Mutating a minibinder against a Bacteroidota acyl carrier protein

Target, acyl carrier protein: MENFKKTFDKLLIDTLGISQEDIKFDVHFTNDLGADSLDLVELTIEFEKVFKITIPDKDVEQLQTIGDVESYLKKQVELCLKY

Starting minibinder: SRKKRPHPVTFEEAEAMLRFLLETGMPMVRRFAPLLRAEAEKYAKSPEAAEIFQRIMDLAEKLQDILNQ

This is the structural model for those sequences.
């Protein structure tokens, strides 16, 4: 994965059907973008597949905004690269 | 890829696909298939049932594509 931000933004656009200008750090998936439970499951599947990670259900509950997920994934990808 | 179907997806069709995927044993499939089945059961009597089953089938196909990689 050579460009994390590009890959991350593409997943959001493709999965949620939003545009690039909708992607802002404080945007809430449910409250601002109208994502439902199935959208969130699909996003989780895509992030785990593309970034080769597992996101525990307890962590998913804390990830409410685009910024939350972006920060979480950056940390998880960084940890995998170190080991 | 998305595939148009001649008839709305039924609960039984979605459930059968999820059961098939569970039998393959991949951890990702085992994690998500029960969640998808619970959503199907939750909305089985709702006006949105057919839409929900279609979305579940699309996700199951995505999980199947992962198995083929």
């Amino acid at each position: 994965m050579e460009n994390f931000k590009k890959t991350f933004d593409k997943l959001l656009i493709d999965t949620l059907g939003i545009s690039q200008e909708d992607i802002k750090f404080d945007v809430h998936f449910t409250n601002d973008l109208g994502a439902d439970s199935l959208d969130l499951v699909e996003l989780t599947i895509e992030f785990e597949k593309v970034f080769k990670i597992t996101i525990p259900d307890k962590d998913v509950e804390q990830l409410q905004t685009i910024g939350d997920v972006e920060s979480y994934l950056k940390k998880q990808v960084e940890l995998c690269l170190k080991y | 890829s998305r595939k148009k179907r001649p008839h709305p997806v039924t609960f039984e069709e979605a459930e059968a696909m999820l059961r098939f995927l569970l039998e393959t044993g991949m951890p990702m499939v085992r994690r998500f298939a029960p969640l998808l089945r619970a959503e199907a059961e939750k909305y089985a009597k709702s006006p949105e049932a057919a839409e929900i089953f279609q979305r579940i089938m699309d996700l199951a196909e995505k999980l199947q594509d992962i198995l083929n990689q």

All structures and binding outcomes here are predictions from a computed interface, not measurements.

Variant 1. If the binder takes on R37Y and Q54E, does it hold the target any differently? Prediction: Yes, it holds on better. Neither position, on helices 2 and 3 respectively, touches the target steadily before or after, so contacts do not explain the gain. This variant becomes the template, the best design so far and the basis for further mutations.

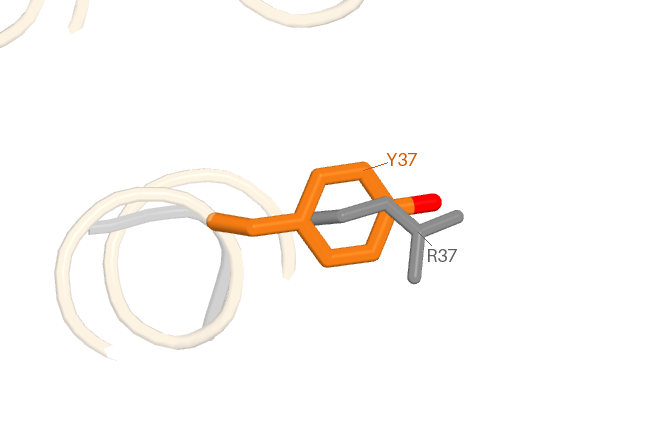
R37Y, with no target residue near enough to draw; close-ups show old side chains in gray, new ones in orange and target residues in blue. Dashes in these pictures mark polar contacts in a single prediction; only those that persist from model to model count as bonds in the text.

Variant 2. Relative to the template, is Y43V a tighter or a looser binder? Prediction: Much looser. Tyr43, on helix 2, has no steady target contact, yet with valine the complex cannot be modeled reliably. Losing the large ring may disturb the binder's own packing.

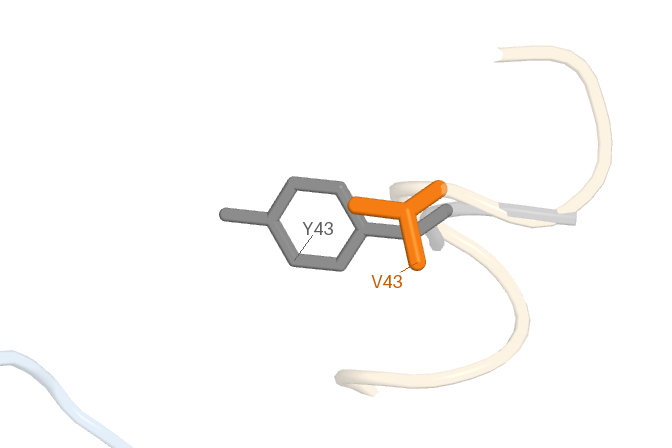
Y43V on the template's pose, with no target residue nearby.

Variant 3. Is the K62Y, I66E variant a stronger binder? Prediction: No, it is far weaker, with no dependable binding mode. On the template's helix 3, Lys62 forms salt bridges with target Glu42 and Glu46, while Ile66 rests against target Lys49. Tyrosine cannot supply that positive charge, and glutamate adds acid near an acidic surface. Either could contribute.

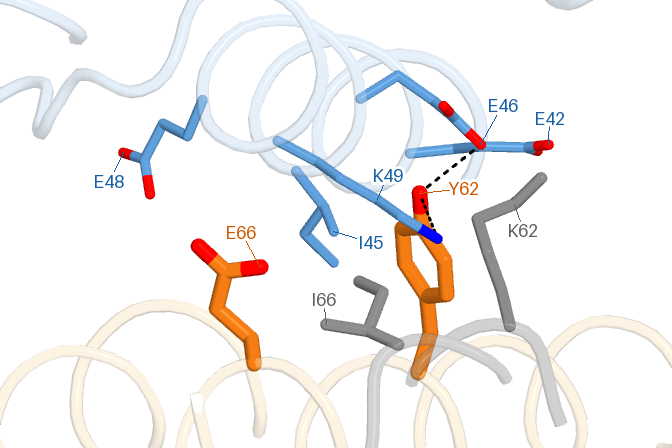
K62Y and I66E with target Glu42, Ile45, Glu46, Glu48 and Lys49.

Variant 4. Does the R31Y, I56M, K62R, I66T variant bind less well than the template? Prediction: Yes, far less well, and its placement is uncertain. Arg31, on helix 2, pairs with target Glu48 and Asp57 and hydrogen-bonds to the backbone of target Ile55. Tyrosine cannot form those salt bridges, a plausible cost. However, the binder's contacts from Ile56 to Leu38, Lys62 to the glutamates and Ile66 to Lys49 are all at stake too.

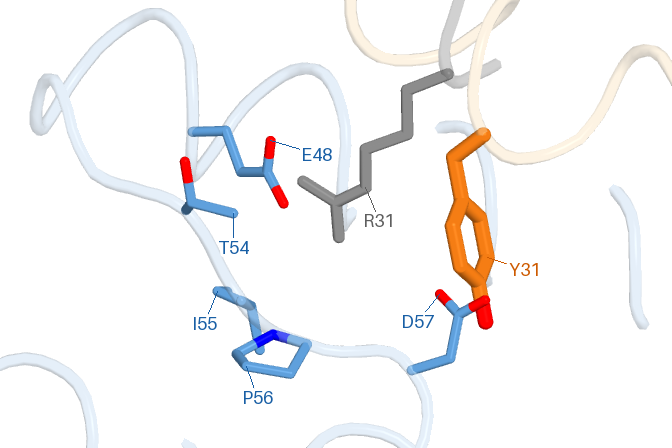
R31Y on the template's pose, with target Glu48, Ile55 and Asp57.

Variant 5. Is binding preserved, improved or reduced following E39R? Prediction: Greatly reduced, with no convincing complex. The template's Glu39, on helix 2, hydrogen-bonds to target Ser37 and lies against target Leu38. Arginine is longer and cannot accept that bond. Although the target is acidic overall, this spot at the start of one of its helices seems to suit a carboxylate.

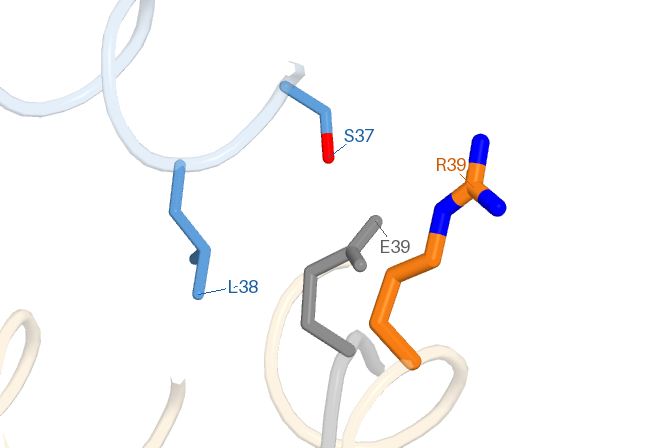
E39R on the template's pose, with target Ser37 and Leu38.

Variant 6. If we swap in K62A, does the binder's grip change? Prediction: Yes, it loses hold. Alanine makes no steady target contact, giving up the lysine's packing and salt bridges with target Glu42 and Glu46. As a lone mutation, it suggests that a long, positive side chain is useful here.

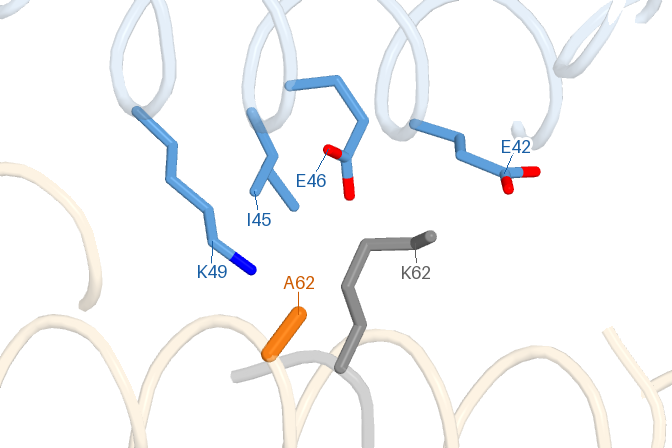
K62A with target Glu42, Ile45, Glu46 and Lys49.

Variant 7. Is R31D, R55Y, K62W, I66L tighter or looser than the template? Prediction: Much looser, with no trustworthy docking. Arg55, on the template's helix 3, bridges to target Asp36 and Asp39 and lies along Leu38. Removing it together with Arg31 and Lys62 strips the positive partners from three acidic patches, and the new Asp31 probably repels one. The milder change at 66 cannot be judged separately.

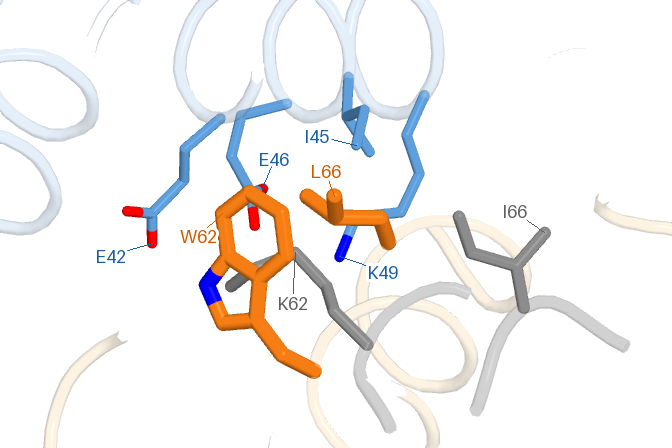
K62W and I66L on the template's pose, with target Glu42, Ile45, Glu46 and Lys49.

Variant 8. Is the L59I variant a stronger binder? Prediction: Yes, stronger. Both leucine and isoleucine at this helix 3 position nestle against target Leu38 and Glu42. With the partners unchanged, the gain may come from a better fit of isoleucine's earlier branch. This becomes the template.

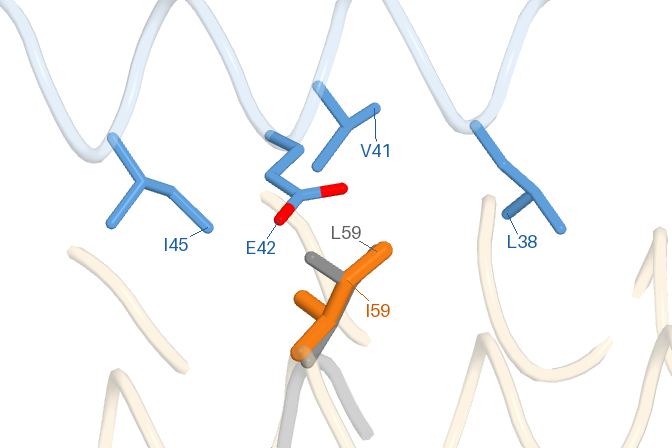
L59I with target Leu38, Val41, Glu42 and Ile45.

Variant 9. Does Y43V bind less well than the template that now carries Ile59? Prediction: Yes, far less well. Once again the complex is unresolved, although Tyr43 has no steady target contact to lose. Any effect is presumably indirect.

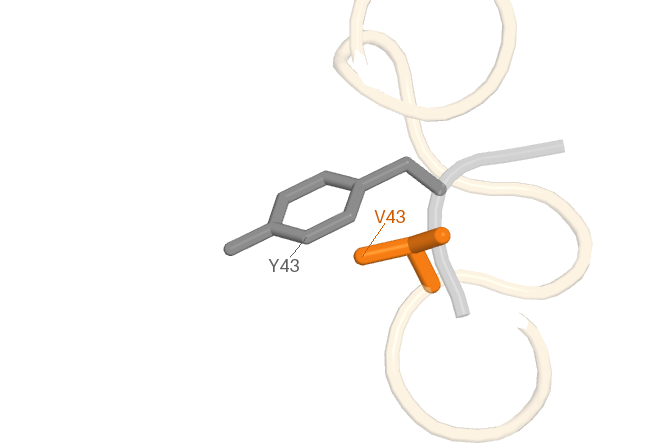
Y43V, with no target residue nearby.

Variant 10. Does L36D preserve, improve or reduce binding? Prediction: It sharply reduces it, leaving no reliable arrangement. Leu36, on helix 2, only grazes target Leu38 and Val41. Aspartate likely puts a charge in greasy surroundings, and it is also a poorer helix former.

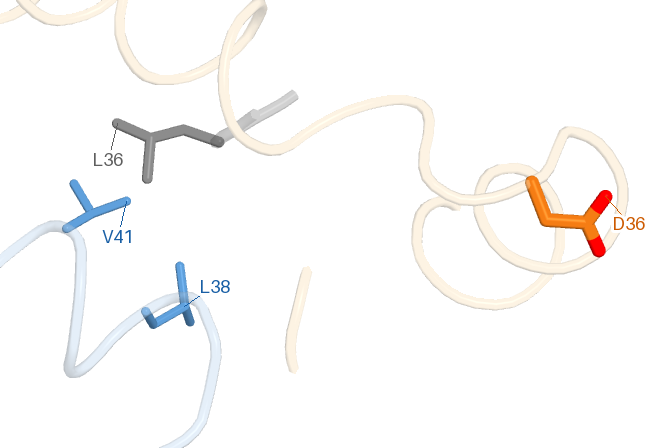
L36D on the template's pose, with target Leu38 and Val41.

Variant 11. With L35I, E39D, I59L and K62H, does the binder hold on any differently? Prediction: Yes, it loses much of its hold and has no clear placement. In the template, Leu35 covers target Val41, and Glu39 and Ile59 meet target Leu38. The swaps look mild, but aspartate shortens the reach at 39, mostly neutral histidine is a poor partner for target Glu42 and Glu46, and leucine undoes the gain at 59. Their shares cannot be separated.

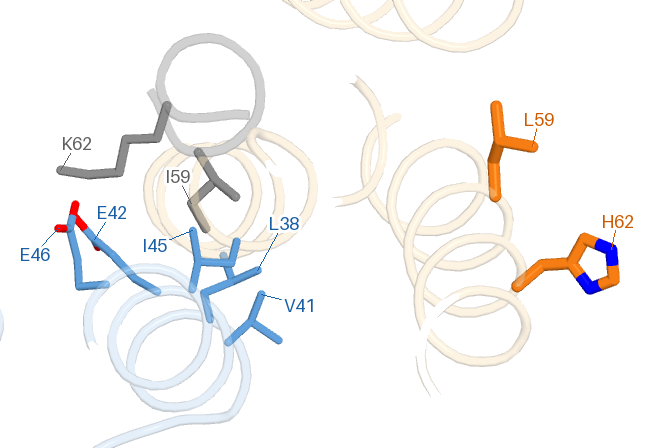
I59L and K62H on the template's pose, with target Leu38, Glu42, Ile45 and Glu46.

Variant 12. Compared with the template, is F32L, L36I, R55H, L63I tighter or looser? Prediction: Much looser, without a credible complex. Phe32, on helix 2, covers target Val41, Thr44 and Ile45, and Leu63 meets Ile45 from helix 3. Reshaping these and nearby Leu36 may spoil the hydrophobic fit, while histidine probably forfeits Arg55's salt bridges.

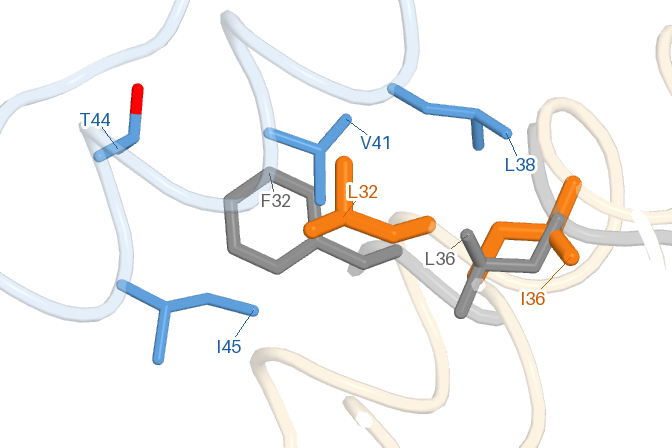
F32L and L36I on the template's pose, with target Leu38, Val41, Thr44 and Ile45.

Variant 13. Does R55T make a stronger binder? Prediction: No, a far weaker one. Threonine still touches target Leu38, but the salt bridges to target Asp36 and Asp39 vanish. Because the packing contact survives, the charge pairing appears to be arginine's main contribution.

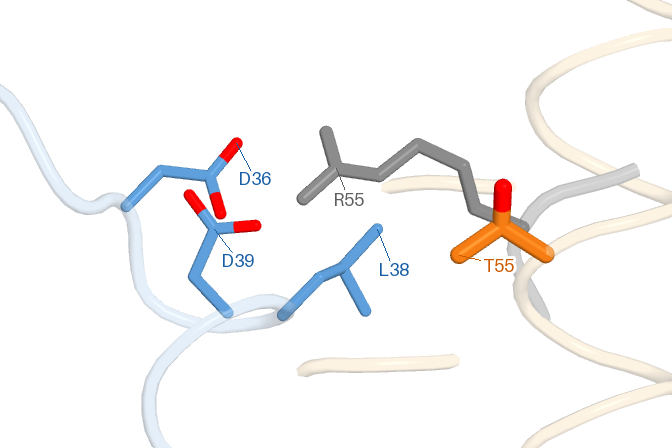
R55T with target Asp36, Leu38 and Asp39.

Variant 14. Does the A14V, L35K, Y43V, L67A variant bind less well than the template? Prediction: No, it binds better. Lys35 keeps leucine's contact with target Val41 and adds a salt bridge to target Asp57, which Arg31 releases. The binder's Phe32 gains target Glu48, while its Met28 and Lys62 stop packing against Ile45 and Glu42, respectively.

Lysine's greasy stem and charged tip suit this spot, but no variant isolates its effect. Positions 14, 43 and 67 have no steady target contact, and the contacts do not reveal why Val43 is now tolerated. All four mutations enter the template.

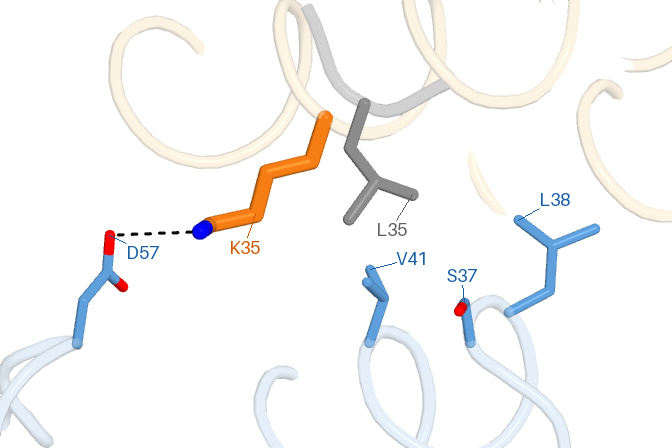
L35K with target Ser37, Leu38, Val41 and Asp57.

Variant 15. Is binding preserved, improved or reduced after R31E, K35E, E39K and R55E? Prediction: Heavily reduced, with no dependable docking. The new glutamates would face target Glu48, Asp57 and the Asp36/Asp39 pair, probably turning attraction into repulsion. Lys39 also removes the acceptor for the hydrogen bond with target Ser37.

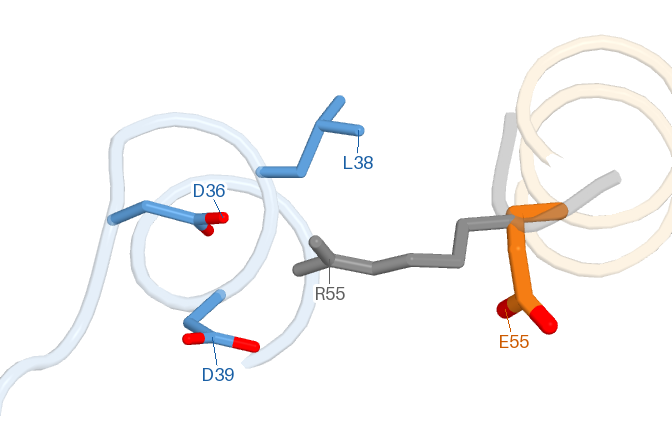
R55E on the template's pose, with target Asp36, Leu38 and Asp39.

Variant 16. If we swap in K4P and E48R, does the hold change? Prediction: Not really; it is about the same. Binder positions 4, in a loop, and 48, on helix 3, make no steady target contact in either form. Lys62 regains its packing against target Glu42 without clear benefit, and the template stays unchanged.

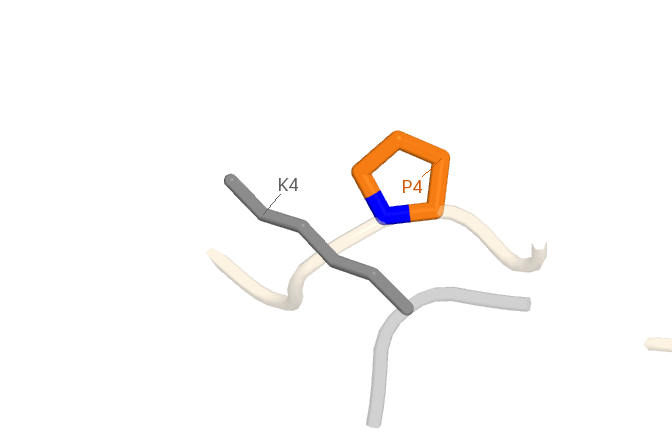
K4P, with no target residue nearby.

Variant 17. Relative to the template, is R55K, I59H tighter or looser? Prediction: Much looser, and its position on the target is uncertain. Lysine keeps the charge but may not span target Asp36 and Asp39 as arginine's broad tip does. Histidine brings a polar ring to where Ile59 meets target Leu38 and Glu42. Either or both could be responsible.

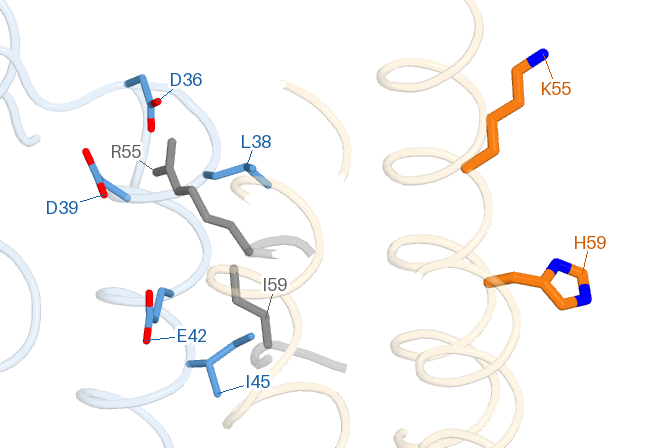
R55K and I59H on the template's pose, with target Asp36, Leu38, Asp39 and Glu42.

Variant 18. Is the F32H, K35L, I52V, I59L variant a stronger binder? Prediction: No, it is far weaker. His32 still meets target Thr44 and Ile45 and now hydrogen-bonds to Glu48, but it is less hydrophobic than phenylalanine. Leu35 loses the salt bridge to target Asp57 and only brushes Val41. Positions 52 and 59 keep their partners, though Leu59 reverses an earlier gain. The new hydrogen bond apparently cannot offset the combined costs.

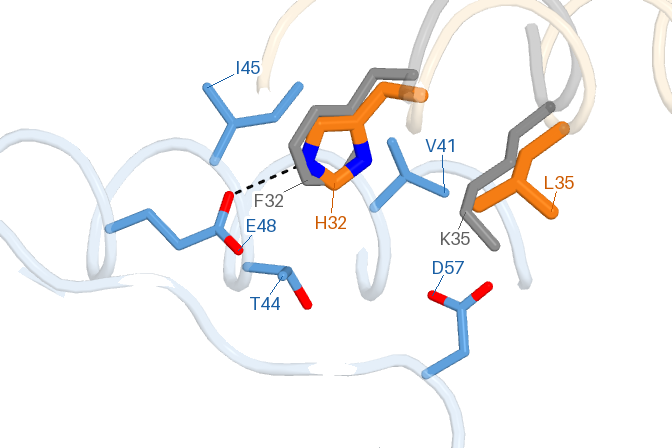
F32H and K35L with target Val41, Thr44, Ile45, Glu48 and Asp57.

The best design overall is variant 14, carrying A14V, L35K, R37Y, Y43V, Q54E, L59I and L67A. Its modeled interface is confident, and it is predicted to bind far better than the starting design.

Final minibinder: SRKKRPHPVTFEEVEAMLRFLLETGMPMVRRFAPKLYAEAEKVAKSPEAAEIFERIMDIAEKLQDIANQ

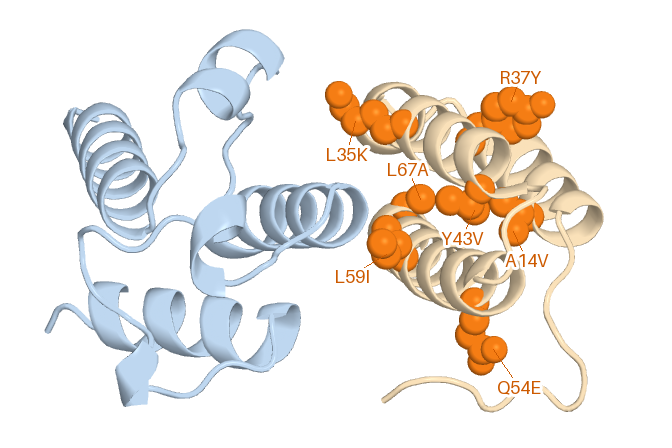
The final complex, with the target pale blue, the binder pale orange and side chains that differ from the start as orange spheres.

The predictions favor a binder that covers the target's hydrophobic strip and pairs with the acids around it. On the strip, the binder's Ile56 and Ile59 meet Leu38, the stem of Lys35 meets Val41, and Phe32 and Leu63 meet Ile45. Isoleucine is preferred to leucine at 59.

Around the strip, the models favor long, positive side chains: Arg55 for target Asp36 and Asp39, Lys62 for Glu42 and Glu46, Arg31 for Glu48 and the Ile55 backbone, and Lys35 for Asp57. Single mutations support the first two, while the others are tested only in combinations. The binder's Glu39 is the exception, an acid that suits target Ser37.

The predictions argue against removing or reversing these charges, placing aspartate at 36, or introducing Val43 on its own.